# Reading a nanobody interface with a bacterial response regulatory domain

The target is a bacterial protein containing a response regulatory domain, and the sequence here may be just one domain of it. The binding site is a patch of helices and loops, with hydrophobic side chains, accessible backbone and lysines. The binder is a 121-residue nanobody. All structures and binding effects here are computed, not measured.

Target sequence: MEKKQAPLHALVLDADPALSRRVAHSLSEKDYMVVTASSKEEALNMLKAQSIQLAVLGNPTKDGSCFDLLKDFVKTSPLTSLILISDAPGKEIHEKAEGFGILGHVSRSYSPEEIQKLLEKFERINQLL

Starting nanobody: EVQLVESGGGLVQPGGSLRLSCAASGRTDSILAVGWFRQAPGKGRELVASIVFFKNFTYYPDSVEGRFTISRDNAKRMVYLQMNSLRAEDTAVYYCAAITRGGGLFEYDYWGQGTQVTVSS

Modelled complex:
Amino acid sequence: MEKKQAPLHALVLDADPALSRRVAHSLSEKDYMVVTASSKEEALNMLKAQSIQLAVLGNPTKDGSCFDLLKDFVKTSPLTSLILISDAPGKEIHEKAEGFGILGHVSRSYSPEEIQKLLEKFERINQLL
Amino acid sequence: EVQLVESGGGLVQPGGSLRLSCAASGRTDSILAVGWFRQAPGKGRELVASIVFFKNFTYYPDSVEGRFTISRDNAKRMVYLQMNSLRAEDTAVYYCAAITRGGGLFEYDYWGQGTQVTVSS
């Protein structure tokens, strides 16, 4: 049985470019092909232009919320796995995001260690694809 | 190859309910997700529900959320769309479609032939 060997593609979206770069750098070190977006519109255009297996979603604007992205992302690319960048309390994440099947979340203070277990989950799911 | 056949459409009064069925056959183990689409005369196809099998995850647009429910019976190779509180604007041909491993990534590769739903005032 032939296994997939193509590089995994990830999208990182946050209005703060420093945060986007930190997350993107972590993913690139794990051999992901990473694109970054600074707006919801830009990110959705990227989803339509290429197959993206993983999206790491922070705030689409300074005042916007990652939760506002979920419906459009799952409509546009239902097989893309989602990780949120959010400091929201666990109860709020559960209420607003669990129904969208997210893998989990990382904090906005972001360190590469936070995402490691989520990426292990993602890669097991992606092997099933 | 995957084949999809819709059933359960018909004529219903406003406020009524229908349950649509999507029967899958062939290489059904290759199916990753199923969507229900509808197309009213003169309009494009609109996604109204989807289910992603490996995440056990469902999606609905605002126009039908709370009224439509997608569900799966893996043993019977069936996907259902329960439609409640039907309105005249729900009148359309309803299609089920599948995303499969063998197709272009994140595209619905296989489509049923459709079932007519008519909500008459």

In the starting model, nanobody L32, V52, F54, I99 and F106 gather around target loop residue L79. Nanobody framework residues D62 and E65 form salt bridges with target K71. Every change below is made in the nanobody, on the best design so far, and judged against that design.

## 1. T58I/R101K

Q: Would T58I/R101K be expected to raise or lower binding relative to the start?

A: Lower it, most likely. In CDR2, T58 grazes target G99, while CDR3's R101 hydrogen-bonds to the target's L128 backbone and rests on L129. The mutant cannot be placed reliably. Lysine keeps the charge but may lack arginine's reach, though either change could be responsible.

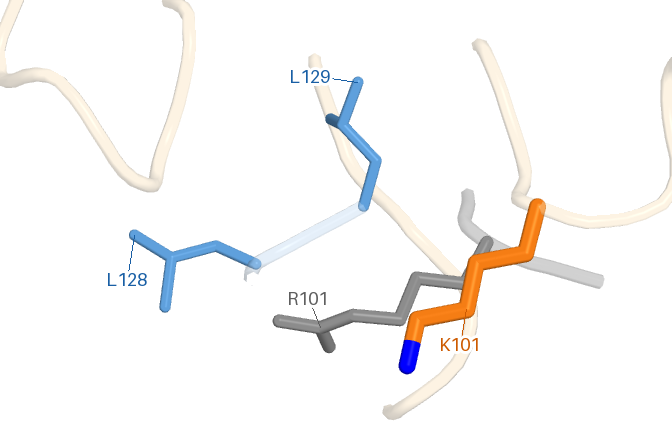
R101K near target L128 and L129, with the old side chain gray, the new one orange and target residues blue. Dashes in these pictures mark polar contacts in a single prediction; the text counts only contacts that most of the models share.

## 2. Y108E/D109N

Q: What is the expected binding outcome of Y108E/D109N?

A: Likely improved, and both changes are carried forward. Y108 only brushes target P78, and D109 has no lasting contact. Neither new CDR3 residue holds the target, so their contacts do not explain the gain. The effect may be indirect: nanobody K55 gains a hydrogen bond to the target's P78 backbone, and nanobody I99 now meets that proline. Meanwhile V52 lets go of target L79, and F106 of target S51 and I52.

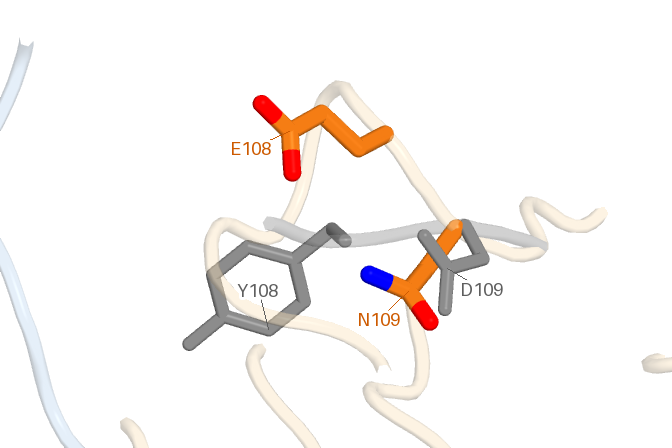
Y108E/D109N, with the old binder laid onto the new pose and no target residue close enough to draw.

## 3. F54H/K55Y

Q: True or false: F54H/K55Y and the best design so far are predicted to bind about equally.

A: False; the mutant is predicted to bind far worse. In CDR2, F54 lies against target L79, I125 and L129, and K55 hydrogen-bonds to the backbone of target P78 and T80. No dependable pose emerges for the mutant. Histidine may be too polar for that patch, and tyrosine a poor substitute for lysine's flexible donor.

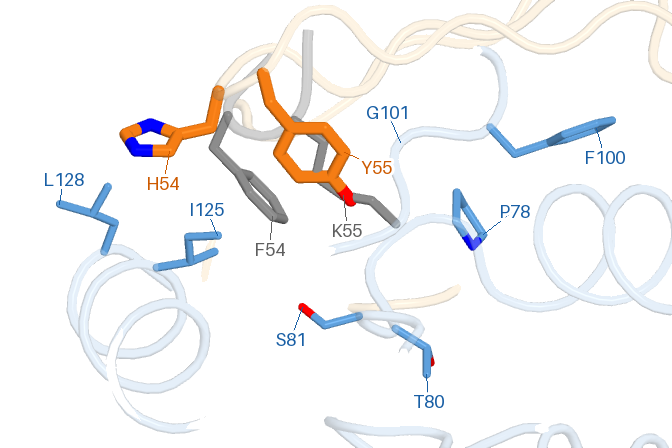
F54H/K55Y laid onto the earlier pose, near target P78, T80, I125 and L128.

## 4. A33V/F106Y

Q: Only mutants predicted to improve binding are kept. Does A33V/F106Y qualify?

A: It doesn't; predicted binding falls sharply. A33 in CDR1 just reaches target L79, and F106 in CDR3 sits against target P78. Both replacements add bulk, which could crowd this loop, but the mutant's placement is too uncertain to tell.

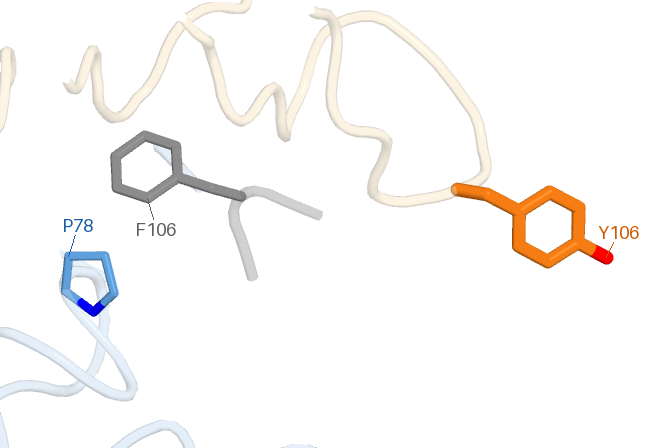
F106Y laid onto the earlier pose, beside target P78.

## 5. T100V/F106Y

Q: Would T100V/F106Y be expected to raise or lower binding?

A: Lower it greatly, most likely. CDR3 position 100 makes no stable contact before or after. The nanobody adopts a different pose, with residue 106 moving from target P78 to I102. Both mutants carrying F106Y fare badly, which casts suspicion on the added hydroxyl without isolating it.

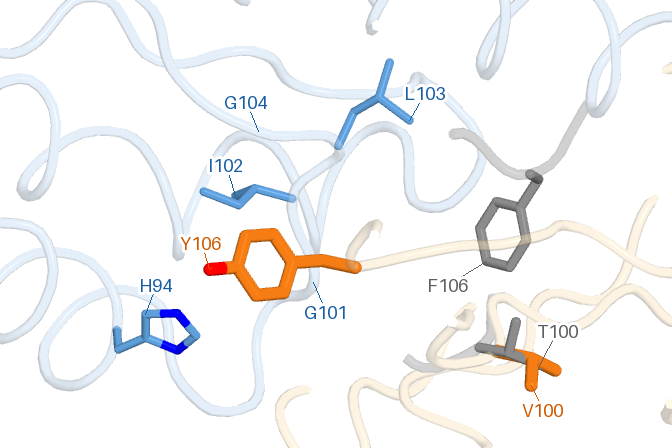
T100V/F106Y near target H94, G101 and I102, with the old binder laid onto the new pose.

## 6. R101D/G103Y

Q: What binding outcome is expected for R101D/G103Y?

A: Likely impaired. In CDR3, R101's hold on target L128 and L129 gives way to D101's faint contact with target L79. G103 only skims target L79, whereas Y103 leans on target S51 and Q53. That new packing may not repay the loss of arginine's hydrogen bond, which an aspartate side chain cannot donate.

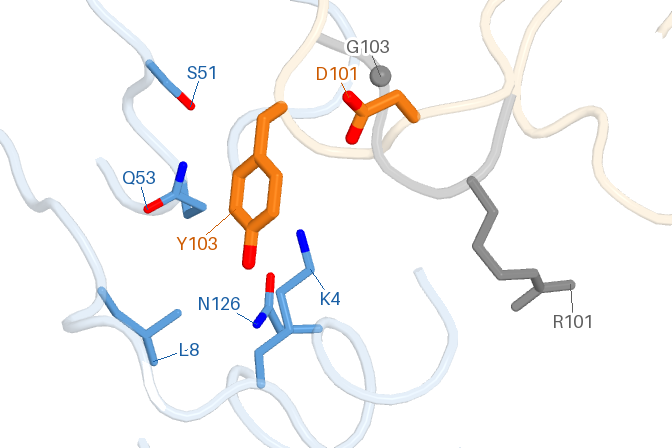
R101D/G103Y near target S51, Q53 and N126, with the old binder laid onto the new pose.

## 7. G104Q/L105E

Q: True or false: G104Q/L105E leaves predicted binding about the same.

A: False; predicted binding is worse. In CDR3, Q104 replaces a glancing contact at target P78 with packing and a hydrogen bond at target S51. However, L105 rests on target S77, and E105 finds no steady partner. Losing that packing, or glycine's flexibility, may outweigh the new bond.

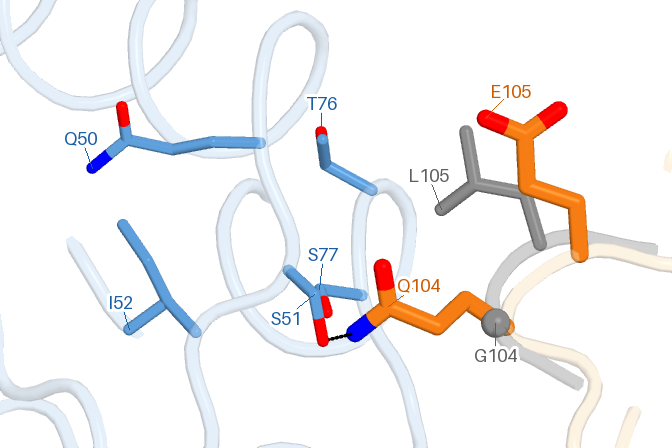
G104Q/L105E near target Q50, S51, T76 and S77.

## 8. F54V/K55L

Q: Does F54V/K55L qualify as a predicted improvement?

A: It doesn't; modelled binding drops steeply, and the pose is unreliable. Valine is probably too short to cover target L79, I125 and L129 as F54 does. Leucine's side chain cannot make K55's hydrogen bonds to the target backbone.

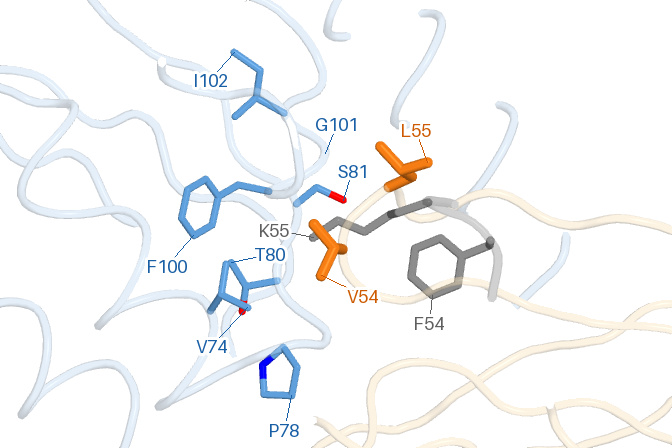
F54V/K55L near target P78, T80, F100 and G101.

## 9. F57A/L105K

Q: Would F57A/L105K be expected to raise or lower binding?

A: Raise it greatly, most likely, and both changes are carried forward. In CDR2, F57 covers target V74, G99 and F100, while A57 keeps only F100. In CDR3, residue 105 leaves target S77 and, as lysine, hydrogen-bonds to the target's L47 backbone and lies along K48.

Elsewhere, nanobody T58 gains a backbone-to-backbone hydrogen bond with target G99, framework Y60 gains a backbone hydrogen bond to target K71, and K55 settles against target G101. Removing the ring may let CDR2 sit closer, but neither change is tested alone.

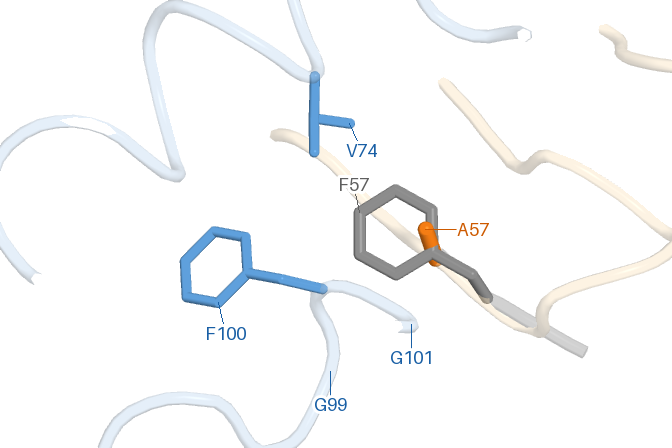
F57A near target V74, G99, F100 and G101.

## 10. K55N/I99A

Q: What is the expected outcome of K55N/I99A against the best design so far?

A: Binding is likely much impaired. N55 touches target G101 and bonds to its backbone, but loses lysine's bonds to target P78 and T80. In CDR3, A99 keeps target L79 but loses P78. Shorter side chains seem to loosen the grip on this loop, despite a new contact between nanobody L47 and target K75.

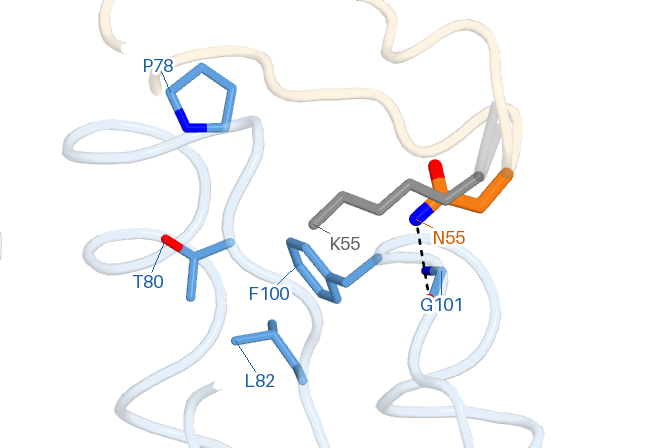
K55N near target P78, T80 and G101.

## 11. G103S/F106I

Q: True or false: G103S/F106I is predicted to bind about as well as the best design so far.

A: False; it is predicted to bind worse. G103's light touch on target L79 and F106's packing on target P78 both disappear. Nanobody I99 also loses those target residues, suggesting that the ring or the glycine helps position CDR3.

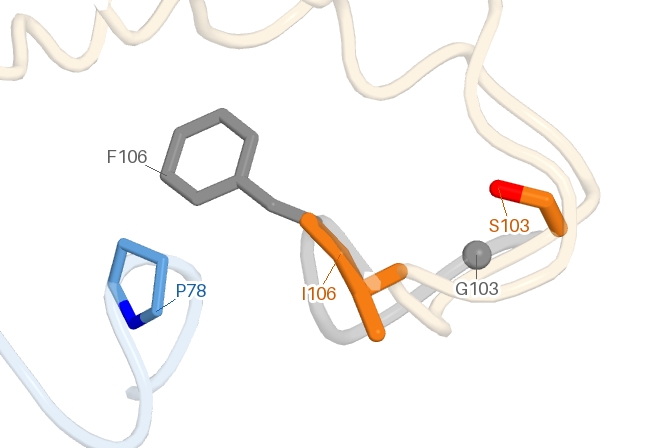
G103S/F106I beside target P78.

## 12. F54L/Y59F

Q: If only a predicted gain counts, does F54L/Y59F qualify?

A: It doesn't; computed binding goes far down. L54 keeps target L129 and picks up L128, but gives up L79 and I125. Also in CDR2, F59 lies against target K71 and K75 just as Y59 does. The contacts point toward position 54, though the missing hydroxyl could matter too.

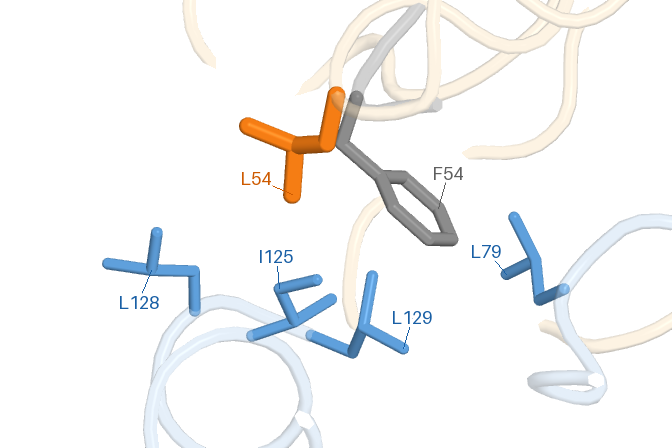
F54L near target L79, I125, L128 and L129.

## 13. K55Y/K105L

Q: Would K55Y/K105L be expected to strengthen or weaken binding?

A: Weaken it greatly, most likely. Y55 bonds to target S81 instead of the P78 and T80 backbone, and presses on target G101 and I125. Its bulk may displace neighbouring F54, which trades target L79 for L128. Restoring L105 loses target L47 and K48, leaving a faint touch on T76.

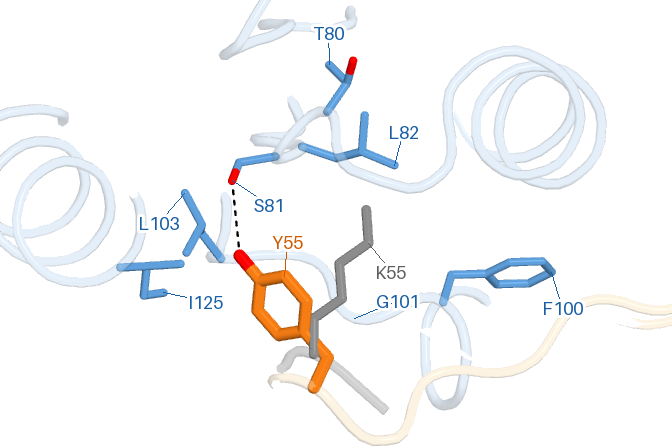
K55Y near target T80, S81, G101 and I125.

## 14. L32V/K55I

Q: What is the expected binding outcome of L32V/K55I?

A: Likely severely impaired, with no trustworthy pose. L32 in CDR1 spans target L79 and L129, which valine may not manage. Isoleucine at 55 has no side-chain donor for the backbone of target P78 and T80.

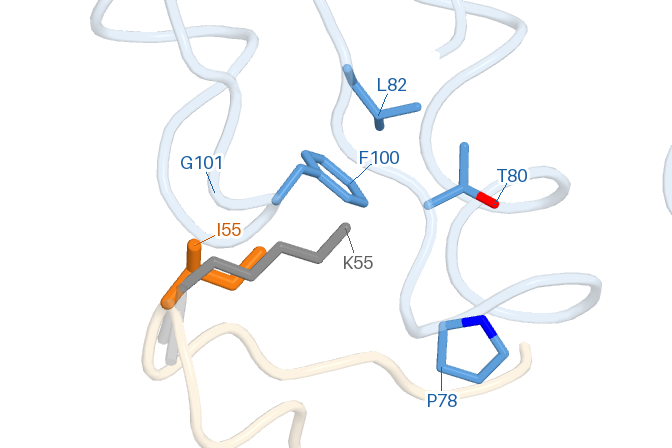
K55I laid onto the earlier pose, near target P78, T80 and G101.

## 15. Y59K/I99Y

Q: True or false: Y59K/I99Y and the best design so far have similar predicted binding.

A: False; the mutant's predicted binding is far worse, in a different pose. Residue 59 leaves target K71 and K75 to bond with the target's L129 backbone. Y99 loses target P78, keeps L79 and adds I125, L128 and L129. Repulsion between lysines, or crowding by the new ring, may disfavor the earlier arrangement.

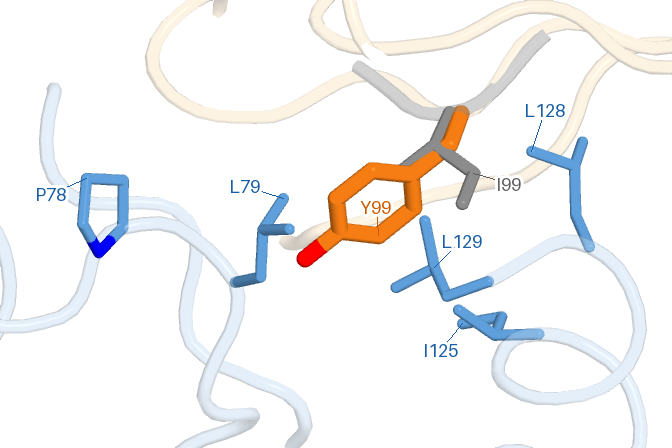
I99Y near target P78, L79, I125, L128 and L129, with the old binder laid onto the new pose.

## 16. K55W/G103I

Q: Does K55W/G103I qualify as a predicted gain in binding?

A: It doesn't; predicted binding falls a long way. W55 meets target G101 and I125 but lacks lysine's backbone bonds, and nanobody F54 again loses target L79. I103 makes no lasting contact where glycine grazed target L79. A large ring at 55 seems to disturb its neighbour.

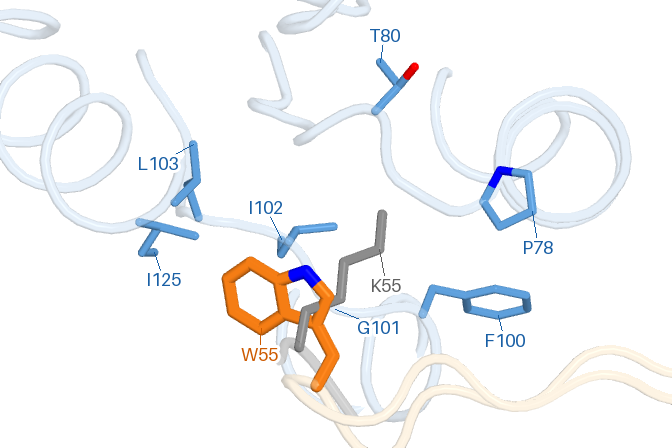
K55W near target P78, T80, G101 and I125.

## 17. K55R/Y59R

Q: Would K55R/Y59R be expected to raise or lower binding?

A: Lower it greatly, most likely. The mutant has no convincing placement, so explanations are tentative. Arginine's broad tip may not fit where K55 meets target P78 and T80, and R59 would bring positive charge to where tyrosine rests on target K71 and K75.

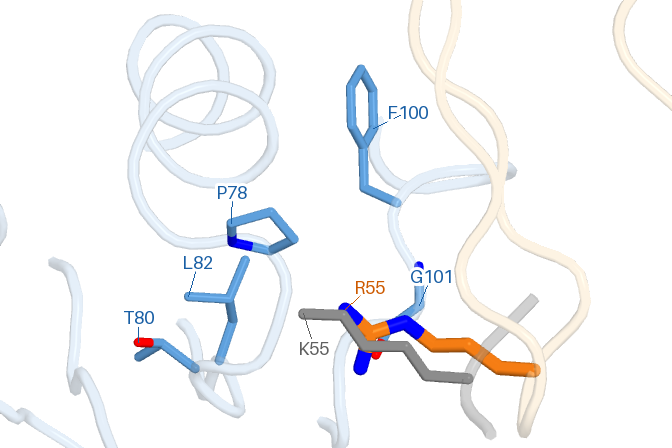
K55R laid onto the earlier pose, near target P78, T80 and G101.

## What this target wants

The best design overall is mutant 9, which carries F57A/L105K/Y108E/D109N. It is predicted to bind far better than the start, with a confidently modelled interface.

Final nanobody: EVQLVESGGGLVQPGGSLRLSCAASGRTDSILAVGWFRQAPGKGRELVASIVFFKNATYYPDSVEGRFTISRDNAKRMVYLQMNSLRAEDTAVYYCAAITRGGGKFEENYWGQGTQVTVSS

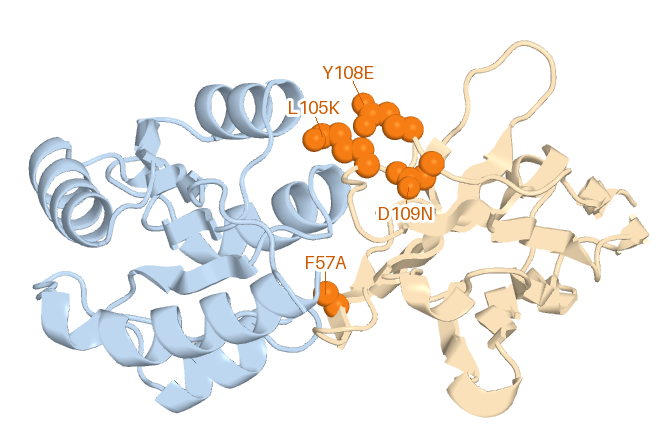
The final complex, with the target pale blue, the binder pale orange and side chains that differ from the start as orange spheres.

The predictions favor hydrophobic cover for target P78, L79, I125 and L129, supplied by nanobody L32, V52, F54, I99 and F106. Around it, they favor long hydrogen-bond donors that reach target backbone: K55 to target P78 and T80, R101 to target L128, and K105 to target L47. They also favor a small residue at nanobody 57, beside T58's backbone bond to target G99. Aromatic Y59 rests on target K71 and K75, while acidic D62 and E65 pair with target K71. Nanobody E108 and N109 accompany a predicted gain without steady contacts of their own.

Because changes come in pairs, these preferences are inferences. The most consistent is to keep nanobody K55, since every mutant replacing it is predicted to bind far worse. The predictions also disfavor replacing the nanobody's F54, R101, G103 or F106, shrinking or enlarging I99, and putting positive charge at position 59.